Student: How does a binder cover a patch where greasy side chains lie among acidic ones, without stranding charges away from water? The target is a NUDIX hydrolase from a Chloroflexota bacterium.

Target sequence: MSTIDDWRRLSSEIIEDFRFFRLRKDVSRHPTSGRDHRFFIFEFPDWVNIMPITPEREVVFVNQFRHGTRELTLEIPGGIVDPGESAKEAGLREMFEESGYHAPDAIELGWVHPNPALQENRCWSFLAQDVSRVIDDDHVVGTGSEAIEVSKVPLDEIPGLLNDKLITHALTIAAFDHYWRWSGQVADHRSG

Starting minibinder: DNLEPDDEEDKKIRKLVRKMMKEVVDEVAEENPDAEIDEESKELILKVYGNYMFRVFKKEPDEKKFRKKYRKIMDKAAEHYKRVAKKRREAAQ

Here is the predicted structure of the unmutated complex.
Amino acid sequence: MSTIDDWRRLSSEIIEDFRFFRLRKDVSRHPTSGRDHRFFIFEFPDWVNIMPITPEREVVFVNQFRHGTRELTLEIPGGIVDPGESAKEAGLREMFEESGYHAPDAIELGWVHPNPALQENRCWSFLAQDVSRVIDDDHVVGTGSEAIEVSKVPLDEIPGLLNDKLITHALTIAAFDHYWRWSGQVADHRSG
Amino acid sequence: DNLEPDDEEDKKIRKLVRKMMKEVVDEVAEENPDAEIDEESKELILKVYGNYMFRVFKKEPDEKKFRKKYRKIMDKAAEHYKRVAKKRREAAQ
């Protein structure tokens, strides 16, 4: 048991069911003050993203309009893990659907909680090496109402994009952190 | 483009699309035994390409053009499977 007392959950109910997630309301009692607080929780399926690296050591990106910020965001391919689908399968599927790139397998790099204050789901990150484009068309591969622009950036240039805030999506950044730890590019530090 | 549930016509189209895709995948696997495309890989392929090929057929419901387009995709994918299978065989020695 931690040194922090647990909040006591008094009630929990689904207050709205959307197609891609459910909205849950919990009422919980603060362990010290005894005050009751409401918490609104989003119940999502797991998410996935996948870092596609070409034989030329370029990362395949997608540029997508995101309705939350109402801006284009530079991201690696990704999406929702569908029922009956593993996260690896979802990653490979989303990579093809959004970018036209293929690989027969992927390496699991890790996972994060996208936002543990509001969501209990995980986002799984995968690496697809030696990816190749299997569609010769130049048109944007979209997922319905959204246009997606595909681009490639040399792996060595990614730190610059991060420093310049040209990559701002938290889950894309987390995937690069997983990648560098996996590849051994992040030095082990024993001094602060 | 829409995440709406399939209607009855869409279900029929998806069934036909899956059948045609499986036939092409089976042909490619048979013609390329060194790619080692097993049943598990075939299921993955059907999952990966299924939605895209469904949209292709809905836009232009021509079975001959569909099979030709999918065959081109599978020929490129098979080369990738060959490289992976070769590395796997070498690692097993």

Tutor: Every structure and binding verdict here is modelled, not measured. Two binder helices lie across the target's Leu92, Phe96, His102, Pro104 and Val134, while binder lysines pair with its Glu89, Asp130 and Asp136. Each mutant is made from, and compared with, the incumbent, the best design so far.

Student: What does Leu3Tyr do in the binder's opening loop?

Tutor: The predicted effect is neutral. Either side chain rests against the target's Phe20, so a ring seems to offer nothing over leucine, which stays.

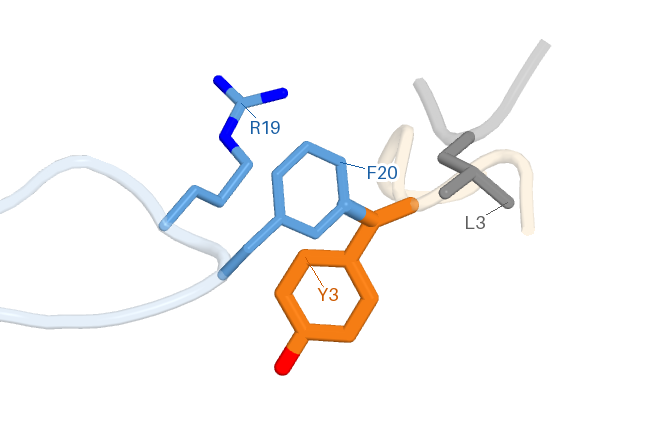
Leu3Tyr beside target Arg19 and Phe20, with the old side chain gray, the new one orange and target residues blue. Dashes in these pictures mark polar contacts in a single prediction; some don't hold up in repeat predictions, and the text doesn't count them.

Student: And Tyr52Val, in helix 2?

Tutor: It is expected to hurt badly. Valine still meets the target's Phe96 and adds Glu97, but the binder shifts, and its Val48 and Tyr49 lose target Phe96 and Val134 respectively. The large ring probably helps seat the helix.

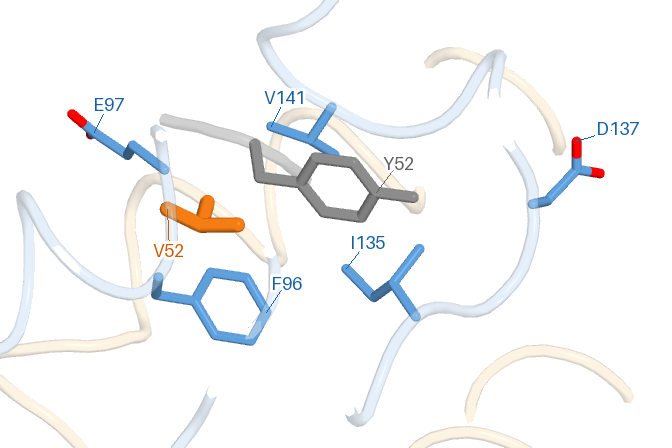
Tyr52Val with target Phe96, Glu97 and Ile135.

Student: What about Ile73Phe, in helix 3?

Tutor: The predicted effect is strongly negative. Phenylalanine keeps the target's Val134 and reaches His102, yet helix 2 loses contacts with target Phe96, Val134 and Glu97. The added bulk may push that neighboring helix out of place.

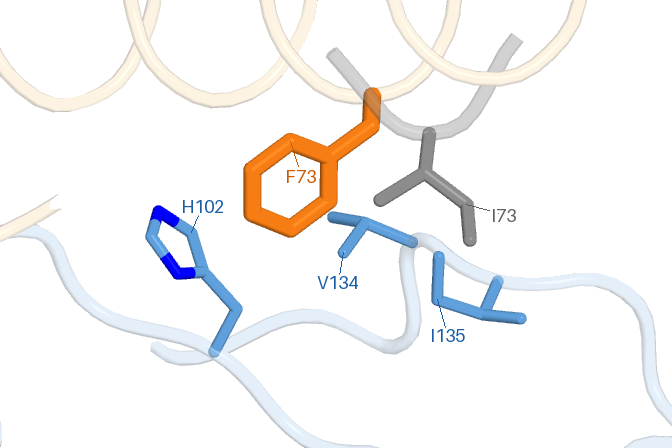
Ile73Phe with target His102, Val134 and Ile135.

Student: How does His80Val fare, further along helix 3?

Tutor: It is expected to help, and this mutant becomes the incumbent. Histidine touches the target's His102, Ala103, Pro104 and Val131 and hydrogen-bonds to the Asp130 backbone; valine keeps only Pro104. However, binder Arg83 gains hydrogen bonds to that backbone and to target Ser132, so the smaller residue may let its neighbor settle in.

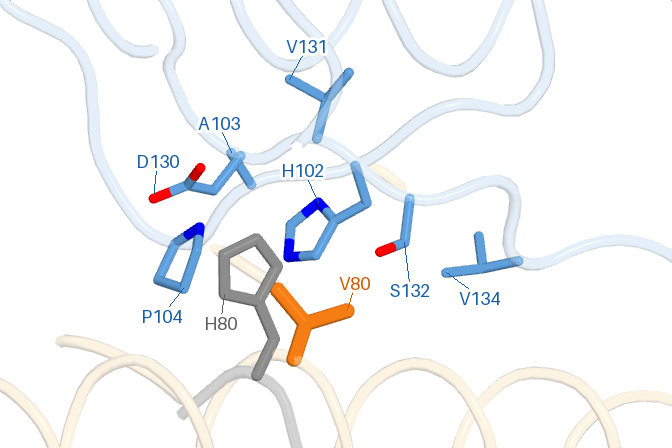
His80Val with target His102, Pro104, Asp130 and Ser132.

Student: What happens with Val48Tyr, in helix 2?

Tutor: This one is expected to hurt. Valine nestles among the target's Leu92, Arg93, Phe96 and His102. Tyrosine trades Phe96 for Glu89, while binder Leu44 and Lys47 lose their packing against target Leu92 and Glu89. The ring seems too large for this spot.

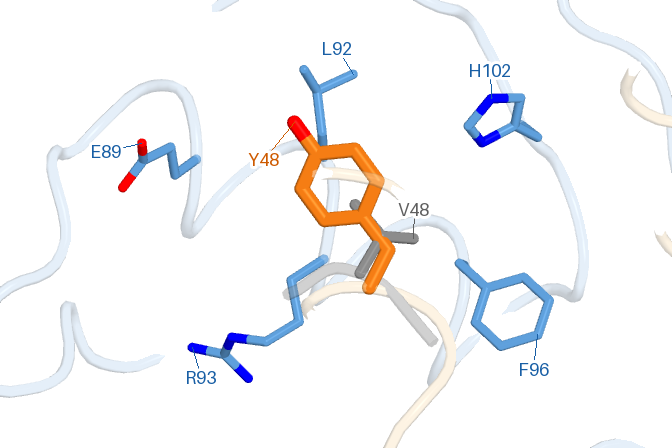
Val48Tyr with target Glu89, Leu92, Arg93 and Phe96.

Student: And Val48Asp?

Tutor: The predicted effect is negative, and large. Aspartate hydrogen-bonds to the target's Arg93 backbone but gives up Phe96 and His102. Pulling a carboxylate out of water into greasy surroundings probably costs more than that bond repays. Valine stays.

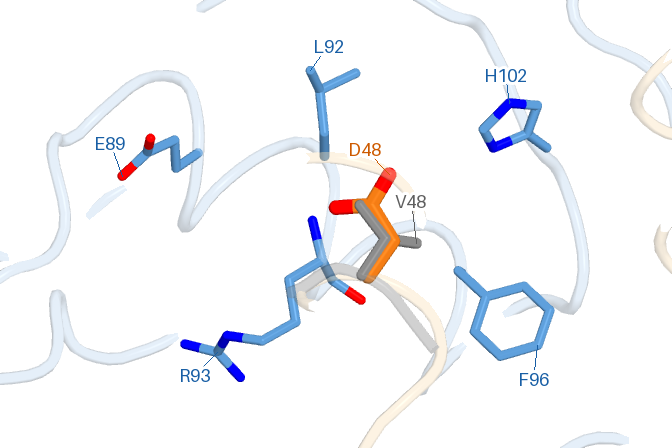
Val48Asp with target Leu92, Arg93, Phe96 and His102.

Student: What does Pro5Tyr do in the opening loop?

Tutor: It is expected to make little difference. Like proline, tyrosine only grazes the target's Arg19, so its extra surface apparently goes unused.

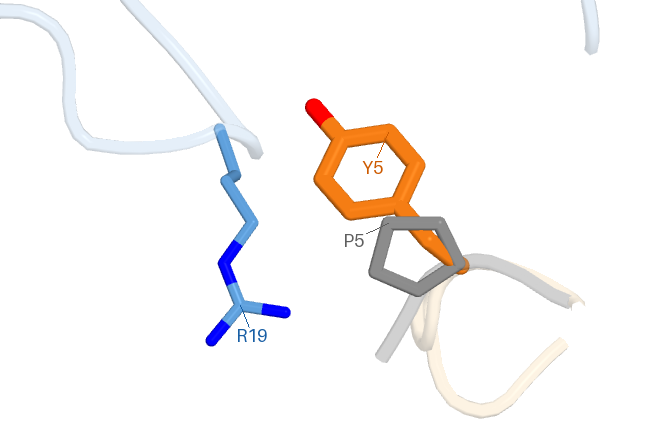
Pro5Tyr with target Arg19.

Student: How about Arg83Tyr, in helix 3?

Tutor: The prediction is essentially unchanged, so arginine remains. Hydrogen bonds to the target's Asp130 backbone and Ser132 give way to packing against Pro55 and Asp130, seemingly an even exchange.

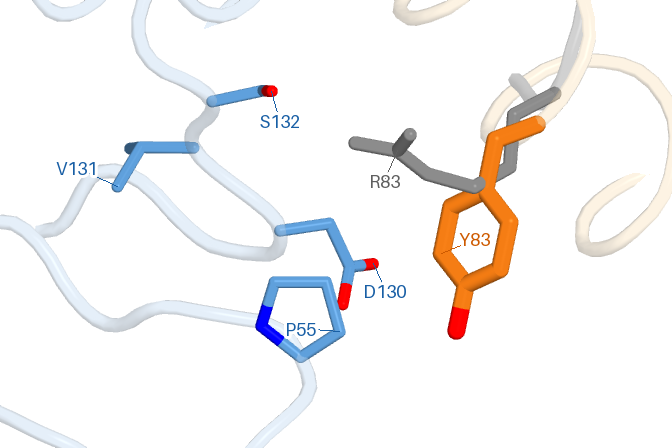
Arg83Tyr with target Pro55, Asp130 and Ser132.

Student: And Asp75Glu, on the same helix?

Tutor: No real effect is predicted. Neither residue makes a lasting contact with the target, and the mutation keeps the charge while adding just one methylene.

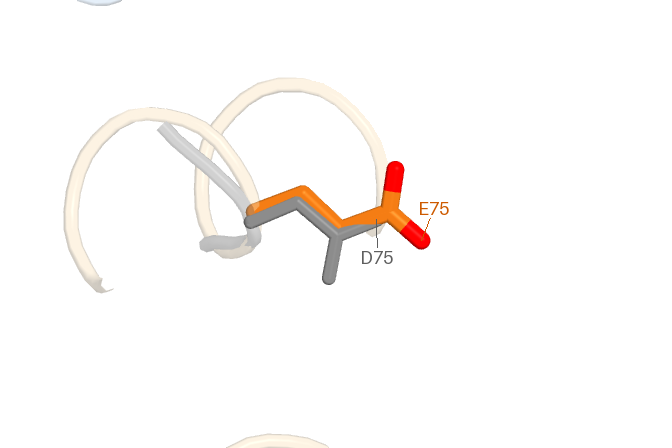
Asp75Glu, with no target residue near enough to draw.

Student: What comes of Asp1Leu + Lys47Leu + Lys76Arg?

Tutor: Together they are predicted to be neutral, and none is kept. Leu1 removes a negative charge near the target's Glu146. Leu47 still touches target Glu89 but cannot form the salt bridge, and Arg76 preserves lysine's contacts with target Val134 and Asp136. A gain and a loss might cancel, but this mutant cannot separate them.

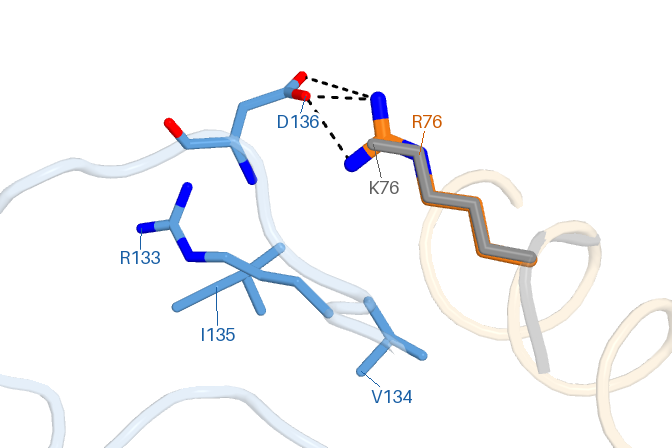
Lys76Arg with target Val134 and Asp136.

Student: What about Pro5Trp?

Tutor: It is expected neither to help nor to hurt. Tryptophan lies more fully against the target's Arg19 than proline does, but that peripheral contact seems to count for little. Proline stays.

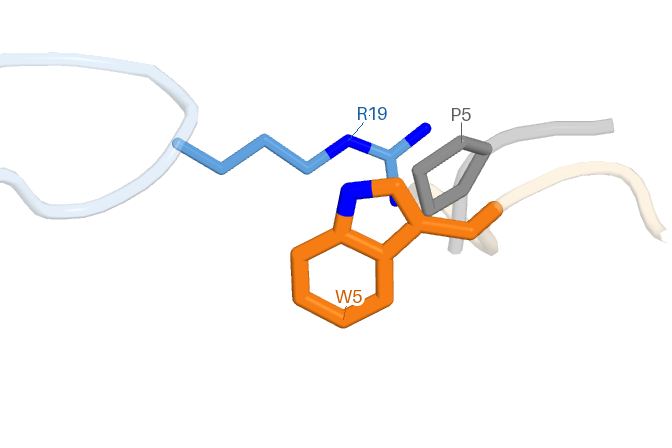
Pro5Trp with target Arg19.

Student: And Leu3Glu + Val48Ile + Lys87Arg?

Tutor: The predicted effect is negligible, and the incumbent stands. Glu3 only brushes the target's Phe20, where leucine sits snugly. Ile48 retains target Leu92, Arg93 and Phe96, though not His102, and Arg87 keeps the salt bridge to target Asp130. Those two mutations conserve their chemistry, which may be why the set is tolerated.

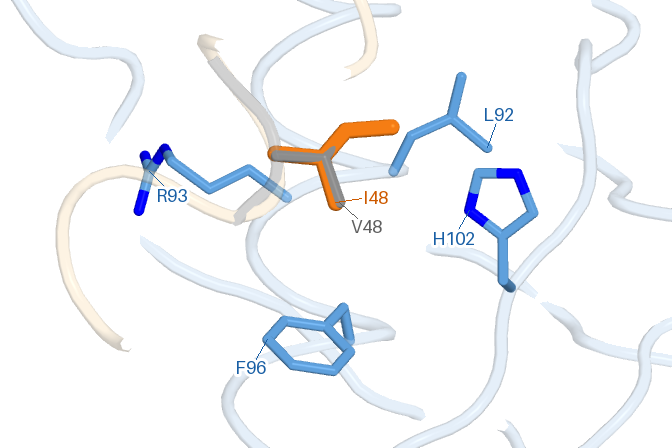
Val48Ile with target Leu92, Arg93, Phe96 and His102.

Student: How does Tyr81His do, in helix 3?

Tutor: The predicted effect is positive, making this the incumbent. Histidine keeps tyrosine's contact with the target's Pro104 and adds a hydrogen bond to His102. Binder Ala77 and Val80 also close against His102, and Arg55 pairs with target Glu97, although Val48 and Tyr49 lose some packing. A compact ring that can donate or accept a hydrogen bond plausibly suits this partly polar spot.

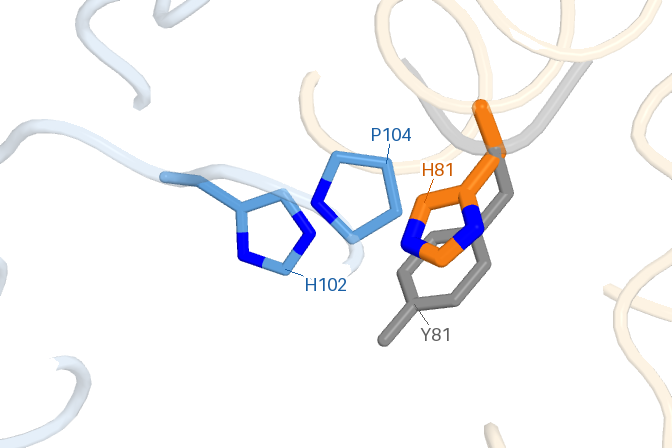
Tyr81His with target His102 and Pro104.

Student: What does Asp1Ser do at the binder's tip?

Tutor: Little change is expected, and it is not adopted here. A hydrogen bond to the target's Thr143 is replaced by one to Asp82, apparently of similar worth.

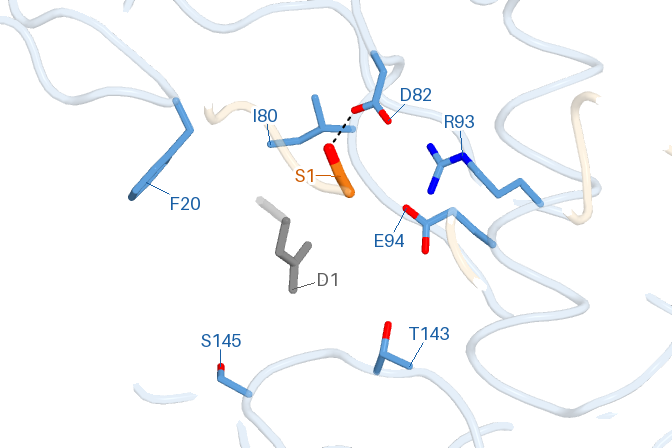
Asp1Ser with target Asp82 and Thr143.

Student: And Asp1Glu + Ala77Asp + Arg83Glu?

Tutor: That combination is expected to hurt and is dropped. Glu1 loses the hydrogen bond to the target's Thr143. In helix 3, Asp77 hydrogen-bonds to target His102 where alanine simply rests on it, while binder Tyr49 loses its own bond there. Glu83 abandons target Pro55, Asp130 and Ser132. Adding acids against an acidic surface is a likely cause, but no single mutation can be blamed.

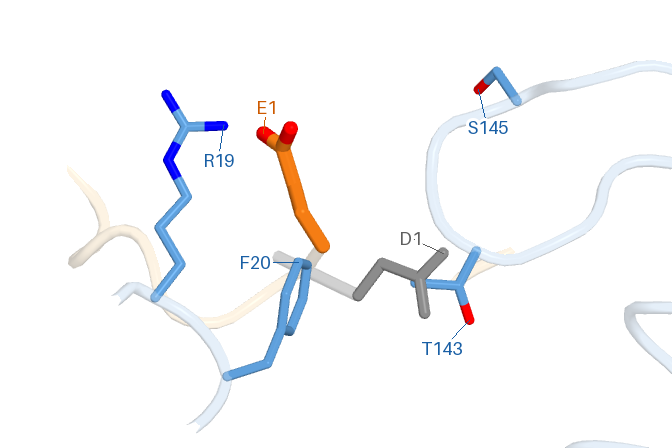
Asp1Glu with target Arg19, Phe20, Thr143 and Ser145.

Student: What about Tyr52Trp?

Tutor: The prediction stays about level, so tyrosine remains. Tryptophan holds the target's Phe96 and extends to Glu97 and Val141. Considered alongside valine, this suggests that the position needs a large ring, and that tyrosine is large enough.

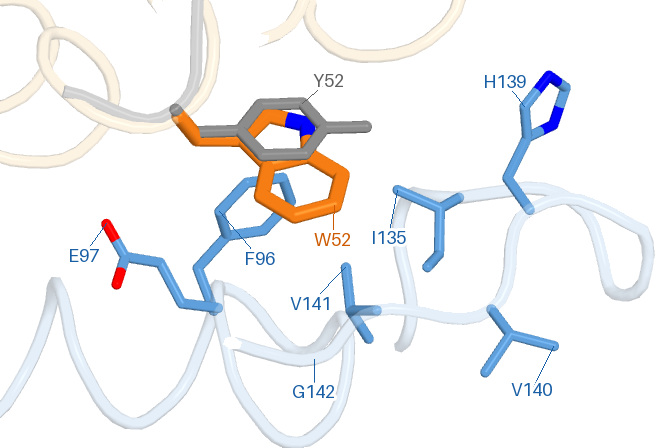
Tyr52Trp with target Phe96, Glu97 and Val141.

Student: How does Asp1Ser + Tyr49His + Lys76Arg fare?

Tutor: The set is expected to help, and all three are kept. Ser1 switches from the target's Thr143 to Asp82. His49, in helix 2, retains tyrosine's contact with target Phe96 and its hydrogen bond to His102, though not the packing on that histidine. Arg76 keeps lysine's contacts, adding a hydrogen bond to the target's Val134 backbone and packing against Asp136. Binder Tyr52 and Ile73 also gain target Ile135 and Phe96 respectively.

Asp1Ser and Lys76Arg both appear in neutral mutants, which hints at Tyr49His, but no mutant isolates it, so the credit belongs to the set.

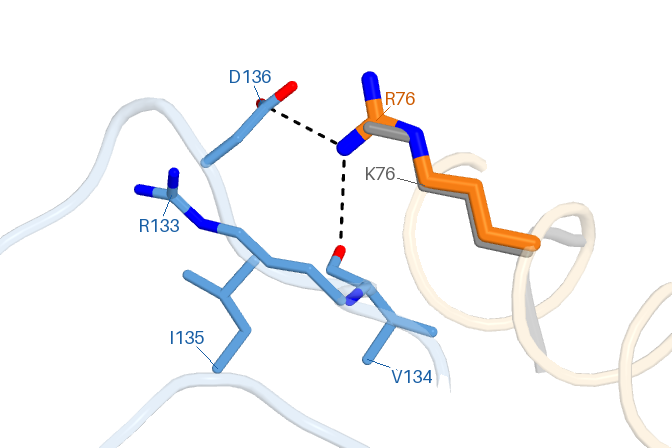
Lys76Arg with target Arg133, Val134, Ile135 and Asp136.

Student: Which design ranks highest overall?

Tutor: This incumbent, Asp1Ser + Tyr49His + Lys76Arg + His80Val + Tyr81His. Its predicted binding is far better than the starting design's, and its interface is modelled with confidence.

Final sequence: SNLEPDDEEDKKIRKLVRKMMKEVVDEVAEENPDAEIDEESKELILKVHGNYMFRVFKKEPDEKKFRKKYRKIMDRAAEVHKRVAKKRREAAQ

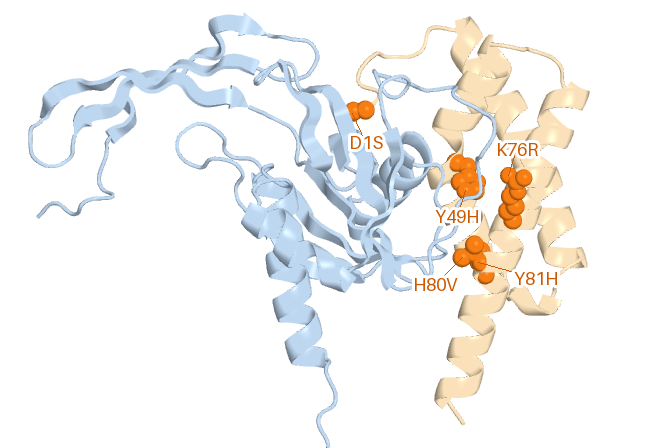
The final complex, with the target pale blue, the binder pale orange and side chains that differ from the start as orange spheres.

Student: So what does this target want from a binder?

Tutor: The predictions favor a closely fitted hydrophobic center. On the binder, that means valine or perhaps isoleucine at 48 against the target's Leu92, a large aromatic at 52 against Phe96, and isoleucine at 73 against Val134. Around the target's His102 and Pro104, they favor compact residues: valine at 80, a hydrogen-bonding histidine at 81 and, less certainly, another at 49. At the rim, binder Lys47, Arg55, Lys69, Arg76 and Lys87 meet target carboxylates, although their individual worth is not established, and position 83 accepts arginine or tyrosine.

The opening loop seems to offer little leverage. The predictions argue against bulky rings at 48 or 73, a small residue at 52, a carboxylate at 48 and, more tentatively, added acids on the face of helix 3 that meets the target.